Interviewer: The site on this target, a YheU family protein from Oceanospirillales, mixes greasy side chains with acidic ones. How does a nanobody cover the first kind without stranding charges on the second?

The target is: MIIPPNMLEEATLKNLVEEFVTRNGTDNGDDSSLQQRVNAVMNQLALKQVVIVYDDVTETANIVPADTVAMA

The starting nanobody is: QVQLQESGGGLVQAGGSLRLSCAASGRTFSNYMMGWFRQAPGKEREFVATVSRRGDFLVYADFVKGRFTLSRDNAKNMVYLQMNSLKPEDTAVYYCGAYQRRGGLYSPNDPDYWGQGTQVTVSS

Co-folded model of the target and the binder:
């Protein structure tokens, strides 16, 4: 299920993005704070560069590149 | 298959509250994500909210966030929509919907099964 970010409660969206940022941690010489990385992902969501997908089979929510989504 | 029946609609004044219920038949209720939709006269049916099978992932349309709360009770085969701070523009027939469990990419607007609907009327 493709979920527009504005359809999630603010805390739910923030926790999902924080989990995504933490799981994909950056060690590539970028010293940006957690909040700066969260804000970058929030901007990518607003620009539709990434999308939120809820998978009902695995019962998990993920953030994936928009080009991996089959748009009908 | 699943059969859905809504209840709890009625007439309420603006600022008031209603709790809608959706009763589902069968033991397969816990296998469906559940949603609420609404349709005002002369308008297309629109998404209101959906809840995951376990009740731990909730999606709300932007126009109802902070006012409506969706929950489910799998032991009783029930879904509830608590509607607070009701406005005249919330006047509609409210429908319960169920989503066939599937992987892949689909819209929250596309449930597979529908109830009969319950009328909600909000007066000013």
């Amino acid at each position: 299920m493709i979920i527009p970010p504005n359809m999630l409660e603010e805390a739910t969206l923030k926790n999902l993005v924080e989990e995504f940022v933490t799981r994909n941690g950056t060690d590539n010489g970028d010293d940006s704070s957690l909040q700066q990385r969260v804000n970058a992902v929030m901007n990518q969501l607003a620009l539709k560069q990434v999308v939120i997908v809820y998978d009902d089979v695995t019962e998990t929510a993920n953030i994936v590149p928009a080009d991996t989504v089959a748009m009908a | 298959q699943v059969q859905l029946q809504e209840s709890g609609g009625g007439l309420v004044q603006a600022g008031g509250s209603l709790r809608l219920s959706c009763a589902a038949s069968g033991r397969t209720f816990s296998n469906y994500m559940m949603g609420w939709f609404r349709q005002a006269p002369g308008k297309e049916r629109e998404f209101v909210a959906t809840v995951s099978r376990r009740g731990d992932f909730l999606v709300y349309a932007d126009f109802v966030k902070g006012r409506f709360t969706l929950s489910r009770d799998n032991a009783k085969n029930m879904v509830y929509l608590q509607m607070n701070s009701l406005k005249p523009e919330d006047t509609a027939v409210y429908y319960c919907g169920a989503y066939q469990r599937r992987g892949g990419l689909y819209s929250p607007n596309d449930p597979d099964y529908w109830g009969q609907g319950t009328q909600v009327t909000v007066s000013s």

Designer: Each step tests that against the current lead, the best design so far. All structures and binding changes here are computed predictions, not measurements. Numbering runs sequentially along each chain, not by an antibody scheme.

Interviewer: Does arginine 102 to valine, in CDR3, bind less well than the starting design?

Designer: Yes, it is predicted to, so the start stays. Both side chains only graze the target's Asp56 and Val57. Losing a positive charge near an acid might matter, but the contacts don't settle it.

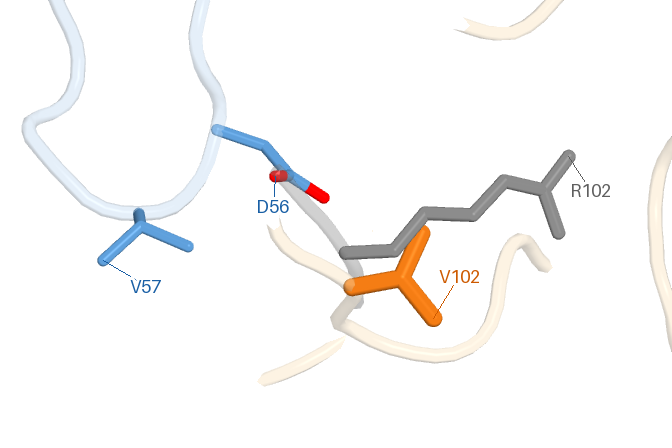
Arginine 102 to valine beside target Asp56 and Val57, with the old side chain gray, the new orange and target residues blue. Dashes in these pictures mark polar contacts in a single prediction; the text follows the consensus of the predictions, so the two can differ.

Interviewer: Is serine 30 to isoleucine with methionine 33 to arginine, both in CDR1, worth synthesizing for tighter binding?

Designer: Likely yes: predicted binding improves, and this becomes the current lead. Position 30 makes no steady contact either way. Arg33 keeps methionine's packing on target Met1 and Tyr54 and forms a salt bridge with Asp56. A long stalk with a charged tip plausibly suits this mixed patch, though neither mutation is tested alone.

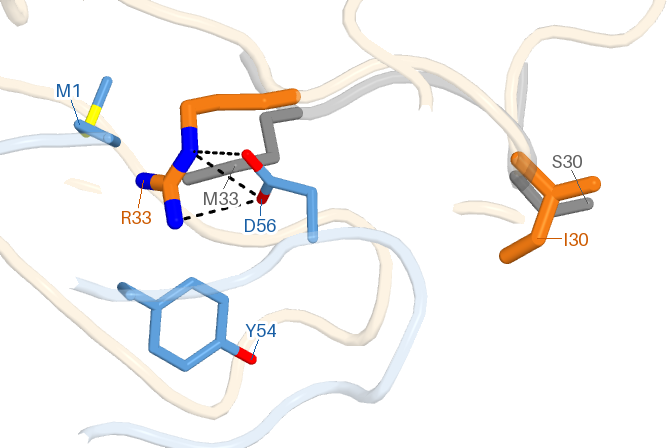
Methionine 33 to arginine and serine 30 to isoleucine, with target Met1, Tyr54 and Asp56.

Interviewer: Does binding get better or worse with serine 52 to phenylalanine in CDR2 plus arginine 102 to leucine?

Designer: Much worse, most likely. Ser52 rests on target Tyr54; the ring also reaches Met1 and Asp56, and Leu102 meets Asp56. But CDR3 loses contacts with target Met1, Ile2 and Val69, so the added bulk may be displacing that loop.

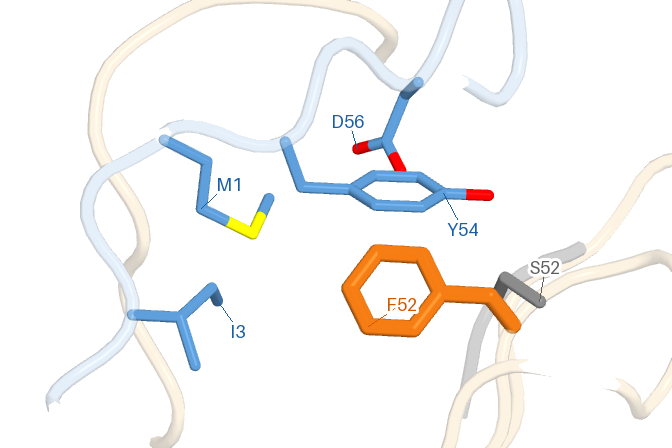
Serine 52 to phenylalanine, with target Met1, Ile3, Tyr54 and Asp56.

Interviewer: Does leucine 58 to valine with glycine 104 to valine hurt binding?

Designer: Yes, in the prediction. Position 58, in CDR2, stays marginal, while 104, in CDR3, loses its faint touch on target Met1. Neighboring Leu105 comes off target Ile2, and Arg33 off Met1. Perhaps the loop needs glycine's flexibility.

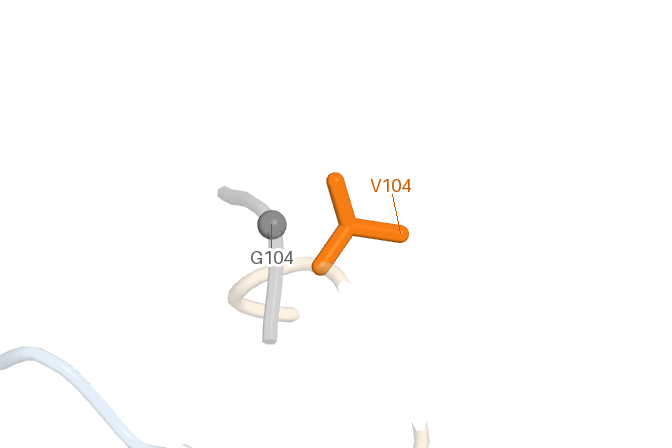
Glycine 104 to valine, with the old binder laid onto the new pose and no target residue close enough to draw.

Interviewer: True or false: phenylalanine 57 to leucine with proline 108 to aspartate binds less well than the current lead.

Designer: True, and the predicted loss is large. In CDR2, Phe57 spans target Ile3, Leu8, Tyr54 and Ala61; leucine keeps only Ile3 and Tyr54. In CDR3, Pro108 lies against target Met1, which aspartate abandons. Both mutations give up nonpolar packing.

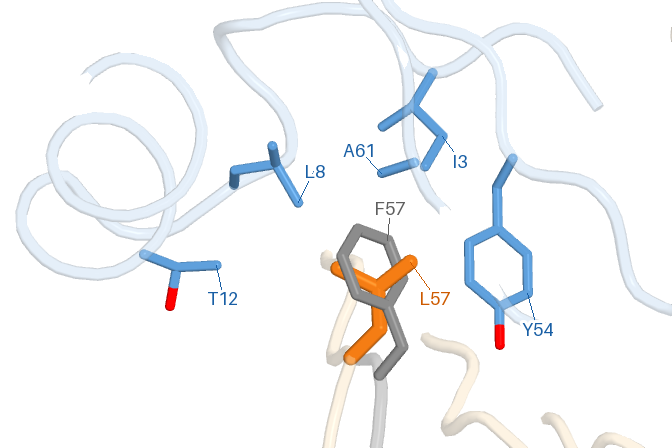
Phenylalanine 57 to leucine, with target Ile3, Leu8, Thr12, Tyr54 and Ala61.

Interviewer: Is threonine 50 to glutamine with tyrosine 106 to phenylalanine tolerated without loss of affinity?

Designer: No, predicted affinity falls. Position 50, in CDR2, loses target Met1. In CDR3, Tyr106 packs on Met1 and hydrogen bonds to Asp56 and the Ile2 backbone; phenylalanine trades those for the target's Ile3 and Tyr54. Either mutation could be responsible.

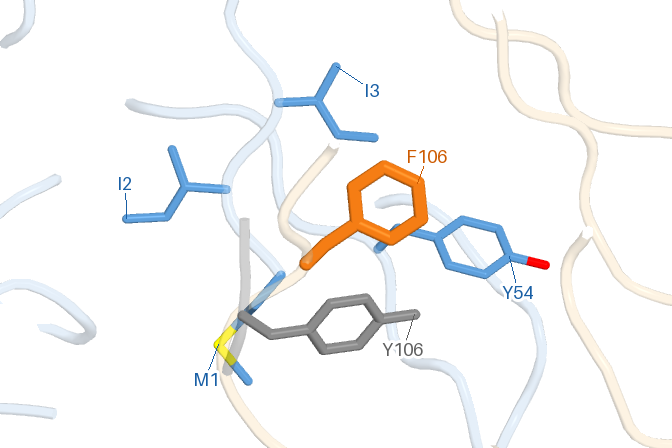
Tyrosine 106 to phenylalanine, with the old binder laid onto the new pose, near target Met1, Ile2, Ile3 and Tyr54.

Interviewer: Does threonine 50 to isoleucine with leucine 105 to valine bind less well?

Designer: Yes, far less well by the prediction. Ile50 keeps target Met1. Leu105 reaches target Ile2, Val53 and Val69, but the shorter valine holds only Val53, and the binder's Tyr106 lets go of Met1 and Ile2. Lost reach is a plausible cause.

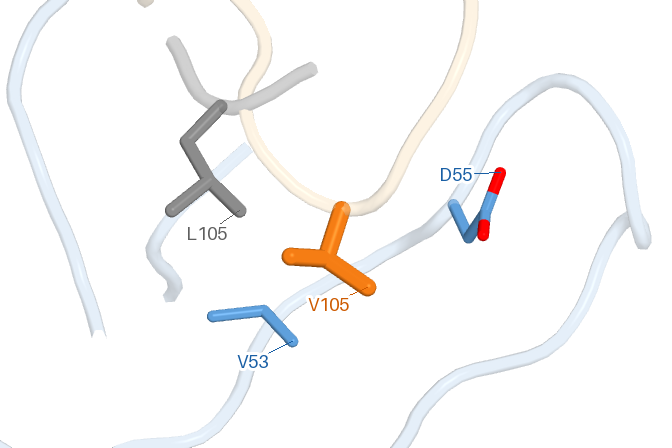
Leucine 105 to valine, with the old binder laid onto the new pose, near target Val53 and Asp55.

Interviewer: Is arginine 101 to alanine, in CDR3, worth making?

Designer: Probably not; predicted binding looks unchanged, and the current lead stays. Arginine only brushes target Asp56, and alanine brushes Asp56 and Val57. The binder's Arg53 gains hydrogen bonds to their backbones. The charge at 101 appears dispensable.

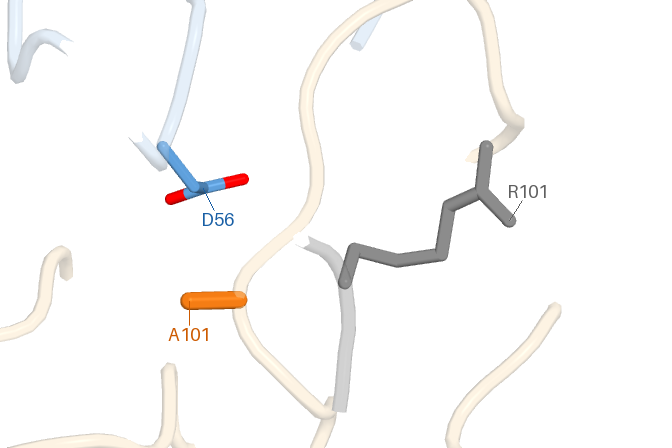
Arginine 101 to alanine, with the old binder laid onto the new pose, near target Asp56.

Interviewer: Better or worse with glycine 103 to tyrosine, also in CDR3?

Designer: Worse, most likely. Glycine skims target Asp55 and Val57, while tyrosine packs against Val57. That added contact doesn't explain the loss.

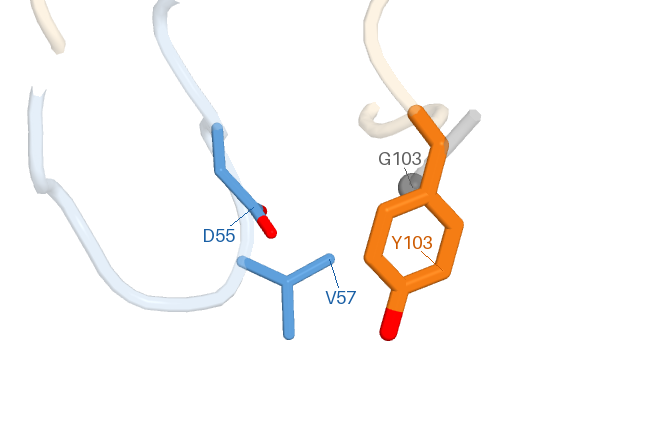
Glycine 103 to tyrosine, with target Asp55 and Val57.

Interviewer: Does proline 108 to tyrosine hurt?

Designer: No, it is predicted to help, and it becomes the current lead. Proline touches only target Met1; tyrosine extends over Pro4 and Met7 too. Covering that greasy stretch apparently outweighs the backbone hydrogen bond that the binder's Tyr106 loses with target Ile2.

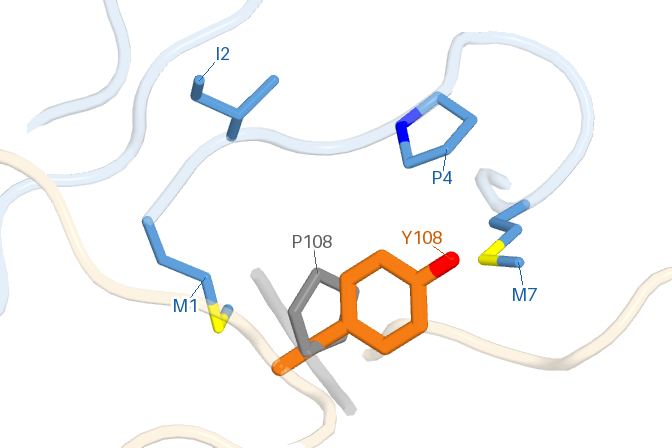
Proline 108 to tyrosine, with target Met1, Ile2, Pro4 and Met7.

Interviewer: True or false: phenylalanine 57 to tyrosine weakens binding.

Designer: True, as modelled. The ring keeps target Ile3, Tyr54 and Ala61 but exchanges Leu8 for Leu16, and the binder's Arg33 leaves Tyr54. A hydroxyl probably fits this nonpolar patch poorly, despite hydrogen bonds gained elsewhere.

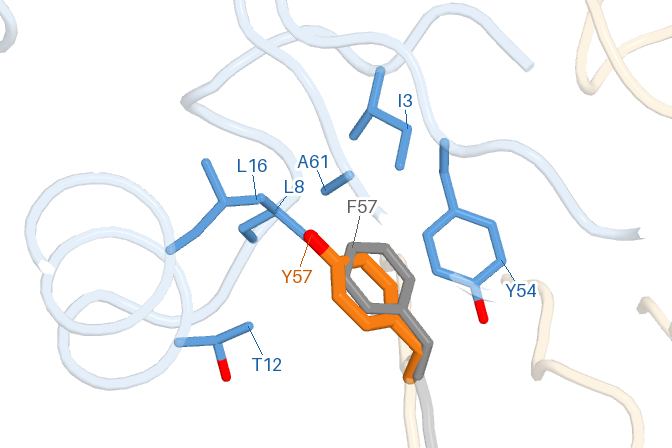
Phenylalanine 57 to tyrosine, with target Ile3, Leu8, Thr12, Leu16, Tyr54 and Ala61.

Interviewer: Is arginine 101 to valine with tyrosine 106 to glutamine tolerated?

Designer: Yes, and predicted affinity even improves, giving a new current lead. Val101 swaps arginine's hydrogen bond to the target's Val57 backbone for packing on Asp56 and Val57. Gln106 gives up tyrosine's hold on Met1 and Asp56, only grazing Met1 and Ile2. The binder's Arg33 and Arg53 gain contacts with Asp56, so the pair may let them settle closer.

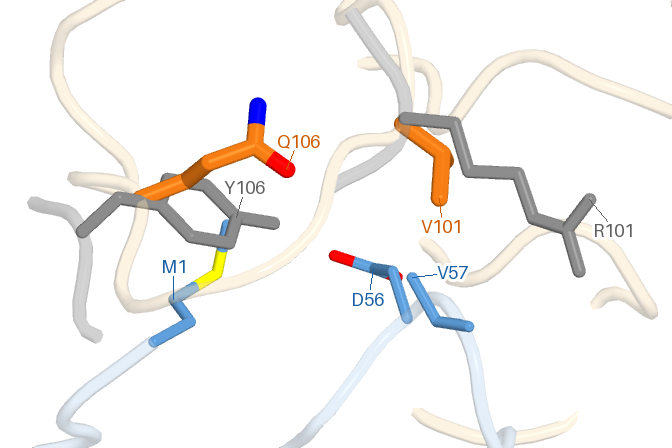
Arginine 101 to valine and tyrosine 106 to glutamine, with target Met1, Asp56 and Val57.

Interviewer: Does leucine 105 to methionine with tyrosine 108 to methionine bind less well?

Designer: No, about as well in the prediction, so the current lead stays. Met105 keeps target Met1 and Ile2 and adds Val69. Met108 keeps Met1 but trades Pro4 and Met7 for Ile3. Long, flexible, greasy side chains seem adequate substitutes.

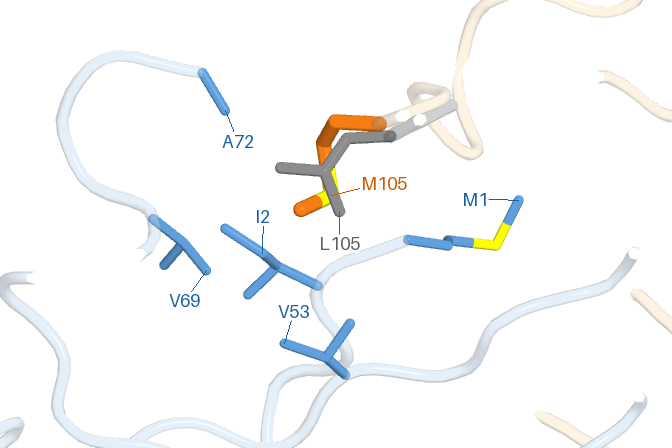
Leucine 105 to methionine, with target Met1, Ile2, Val53, Val69 and Ala72.

Interviewer: Is glycine 103 to glutamate with tyrosine 108 to methionine worth synthesizing?

Designer: Probably not; computed binding is about level, and neither is kept. Glu103, like glycine, hardly meets target Val57, so this position can apparently take some side chains. Met108 covers target Met1, Ile3 and Met7, losing Pro4 but preserving nonpolar packing.

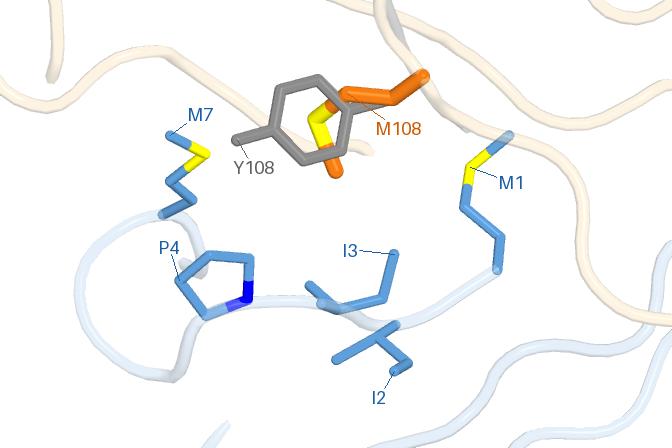
Tyrosine 108 to methionine, with target Met1, Ile2, Ile3, Pro4 and Met7.

Interviewer: Better or worse with phenylalanine 57 to leucine on its own?

Designer: Worse, most likely. Leucine holds target Tyr54 but loses Leu8 and Ala61. With no second mutation to blame, the patch seems to need the ring's breadth.

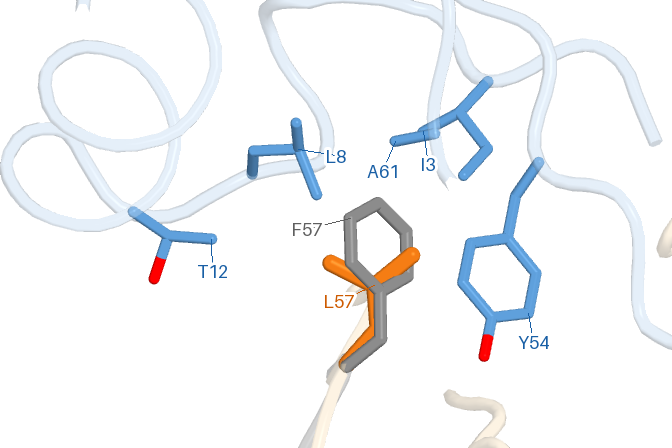
Phenylalanine 57 to leucine, with target Ile3, Leu8, Thr12, Tyr54 and Ala61.

Interviewer: Does tyrosine 108 to glutamine hurt?

Designer: Yes, it hurts predicted binding. Glutamine keeps target Met1 but loses Pro4 and Met7. It is about as long as methionine, which suggests that nonpolar character matters here, beyond length.

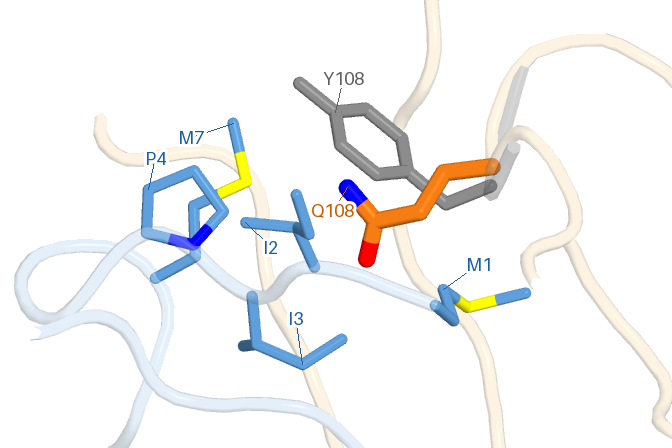
Tyrosine 108 to glutamine, with target Met1, Ile2, Ile3, Pro4 and Met7.

Interviewer: True or false: leucine 105 to isoleucine with glutamine 106 to tyrosine binds less well.

Designer: True, as predicted. Ile105 keeps target Ile2 and trades Met1 for Val69. Tyr106 regains Met1 and its hydrogen bond to Asp56, without rescuing the pair. Isoleucine, like valine, branches near the backbone, which may be awkward at 105, but the two effects aren't separated.

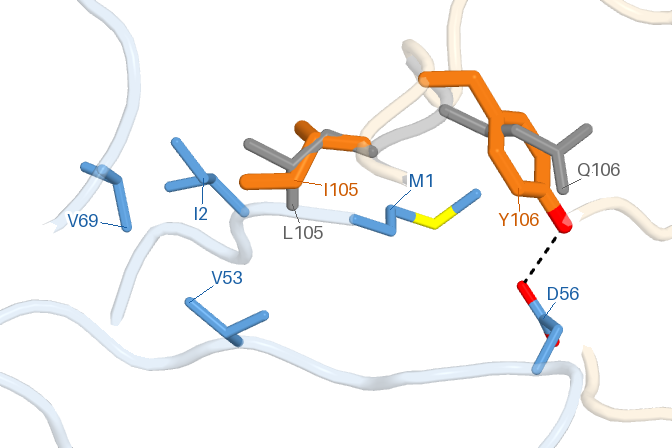
Leucine 105 to isoleucine and glutamine 106 to tyrosine, with target Met1, Ile2, Val53, Asp56 and Val69.

Interviewer: Which design comes out best?

Designer: The one carrying Ile30, Arg33, Val101, Gln106 and Tyr108. It is predicted to bind far better than the start, with a confidently modelled interface.

Its sequence is: QVQLQESGGGLVQAGGSLRLSCAASGRTFINYRMGWFRQAPGKEREFVATVSRRGDFLVYADFVKGRFTLSRDNAKNMVYLQMNSLKPEDTAVYYCGAYQVRGGLQSYNDPDYWGQGTQVTVSS

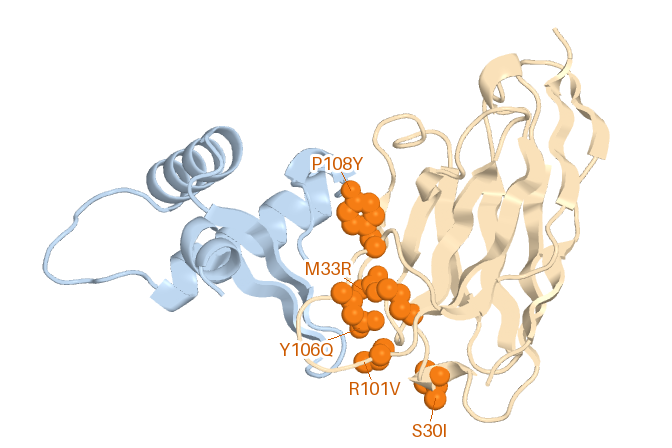
The whole final complex, target pale blue and binder pale orange, with side chains that differ from the start as orange spheres.

Interviewer: So what does this target want from a binder?

Designer: The predictions favor nonpolar cover for its N-terminal stretch and adjoining strands: phenylalanine at binder position 57, leucine or perhaps methionine at 105, and tyrosine or methionine at 108. The best design meets the acids with arginines, Arg33 on target Asp56 and Arg53 and Arg54 on Glu59, and pairs Val101 with Gln106. The binder's Phe47, Val59, Tyr60 and Lys65 hold the region around target Met7, though they, like Arg53 and Arg54, are never varied.

The predictions disfavor leucine or tyrosine at 57, glutamine at 108, tyrosine at 103 and valine at 102. On paired mutations only, they also warn against bulk at 52 or 104, aspartate at 108, and branching near the backbone at 105.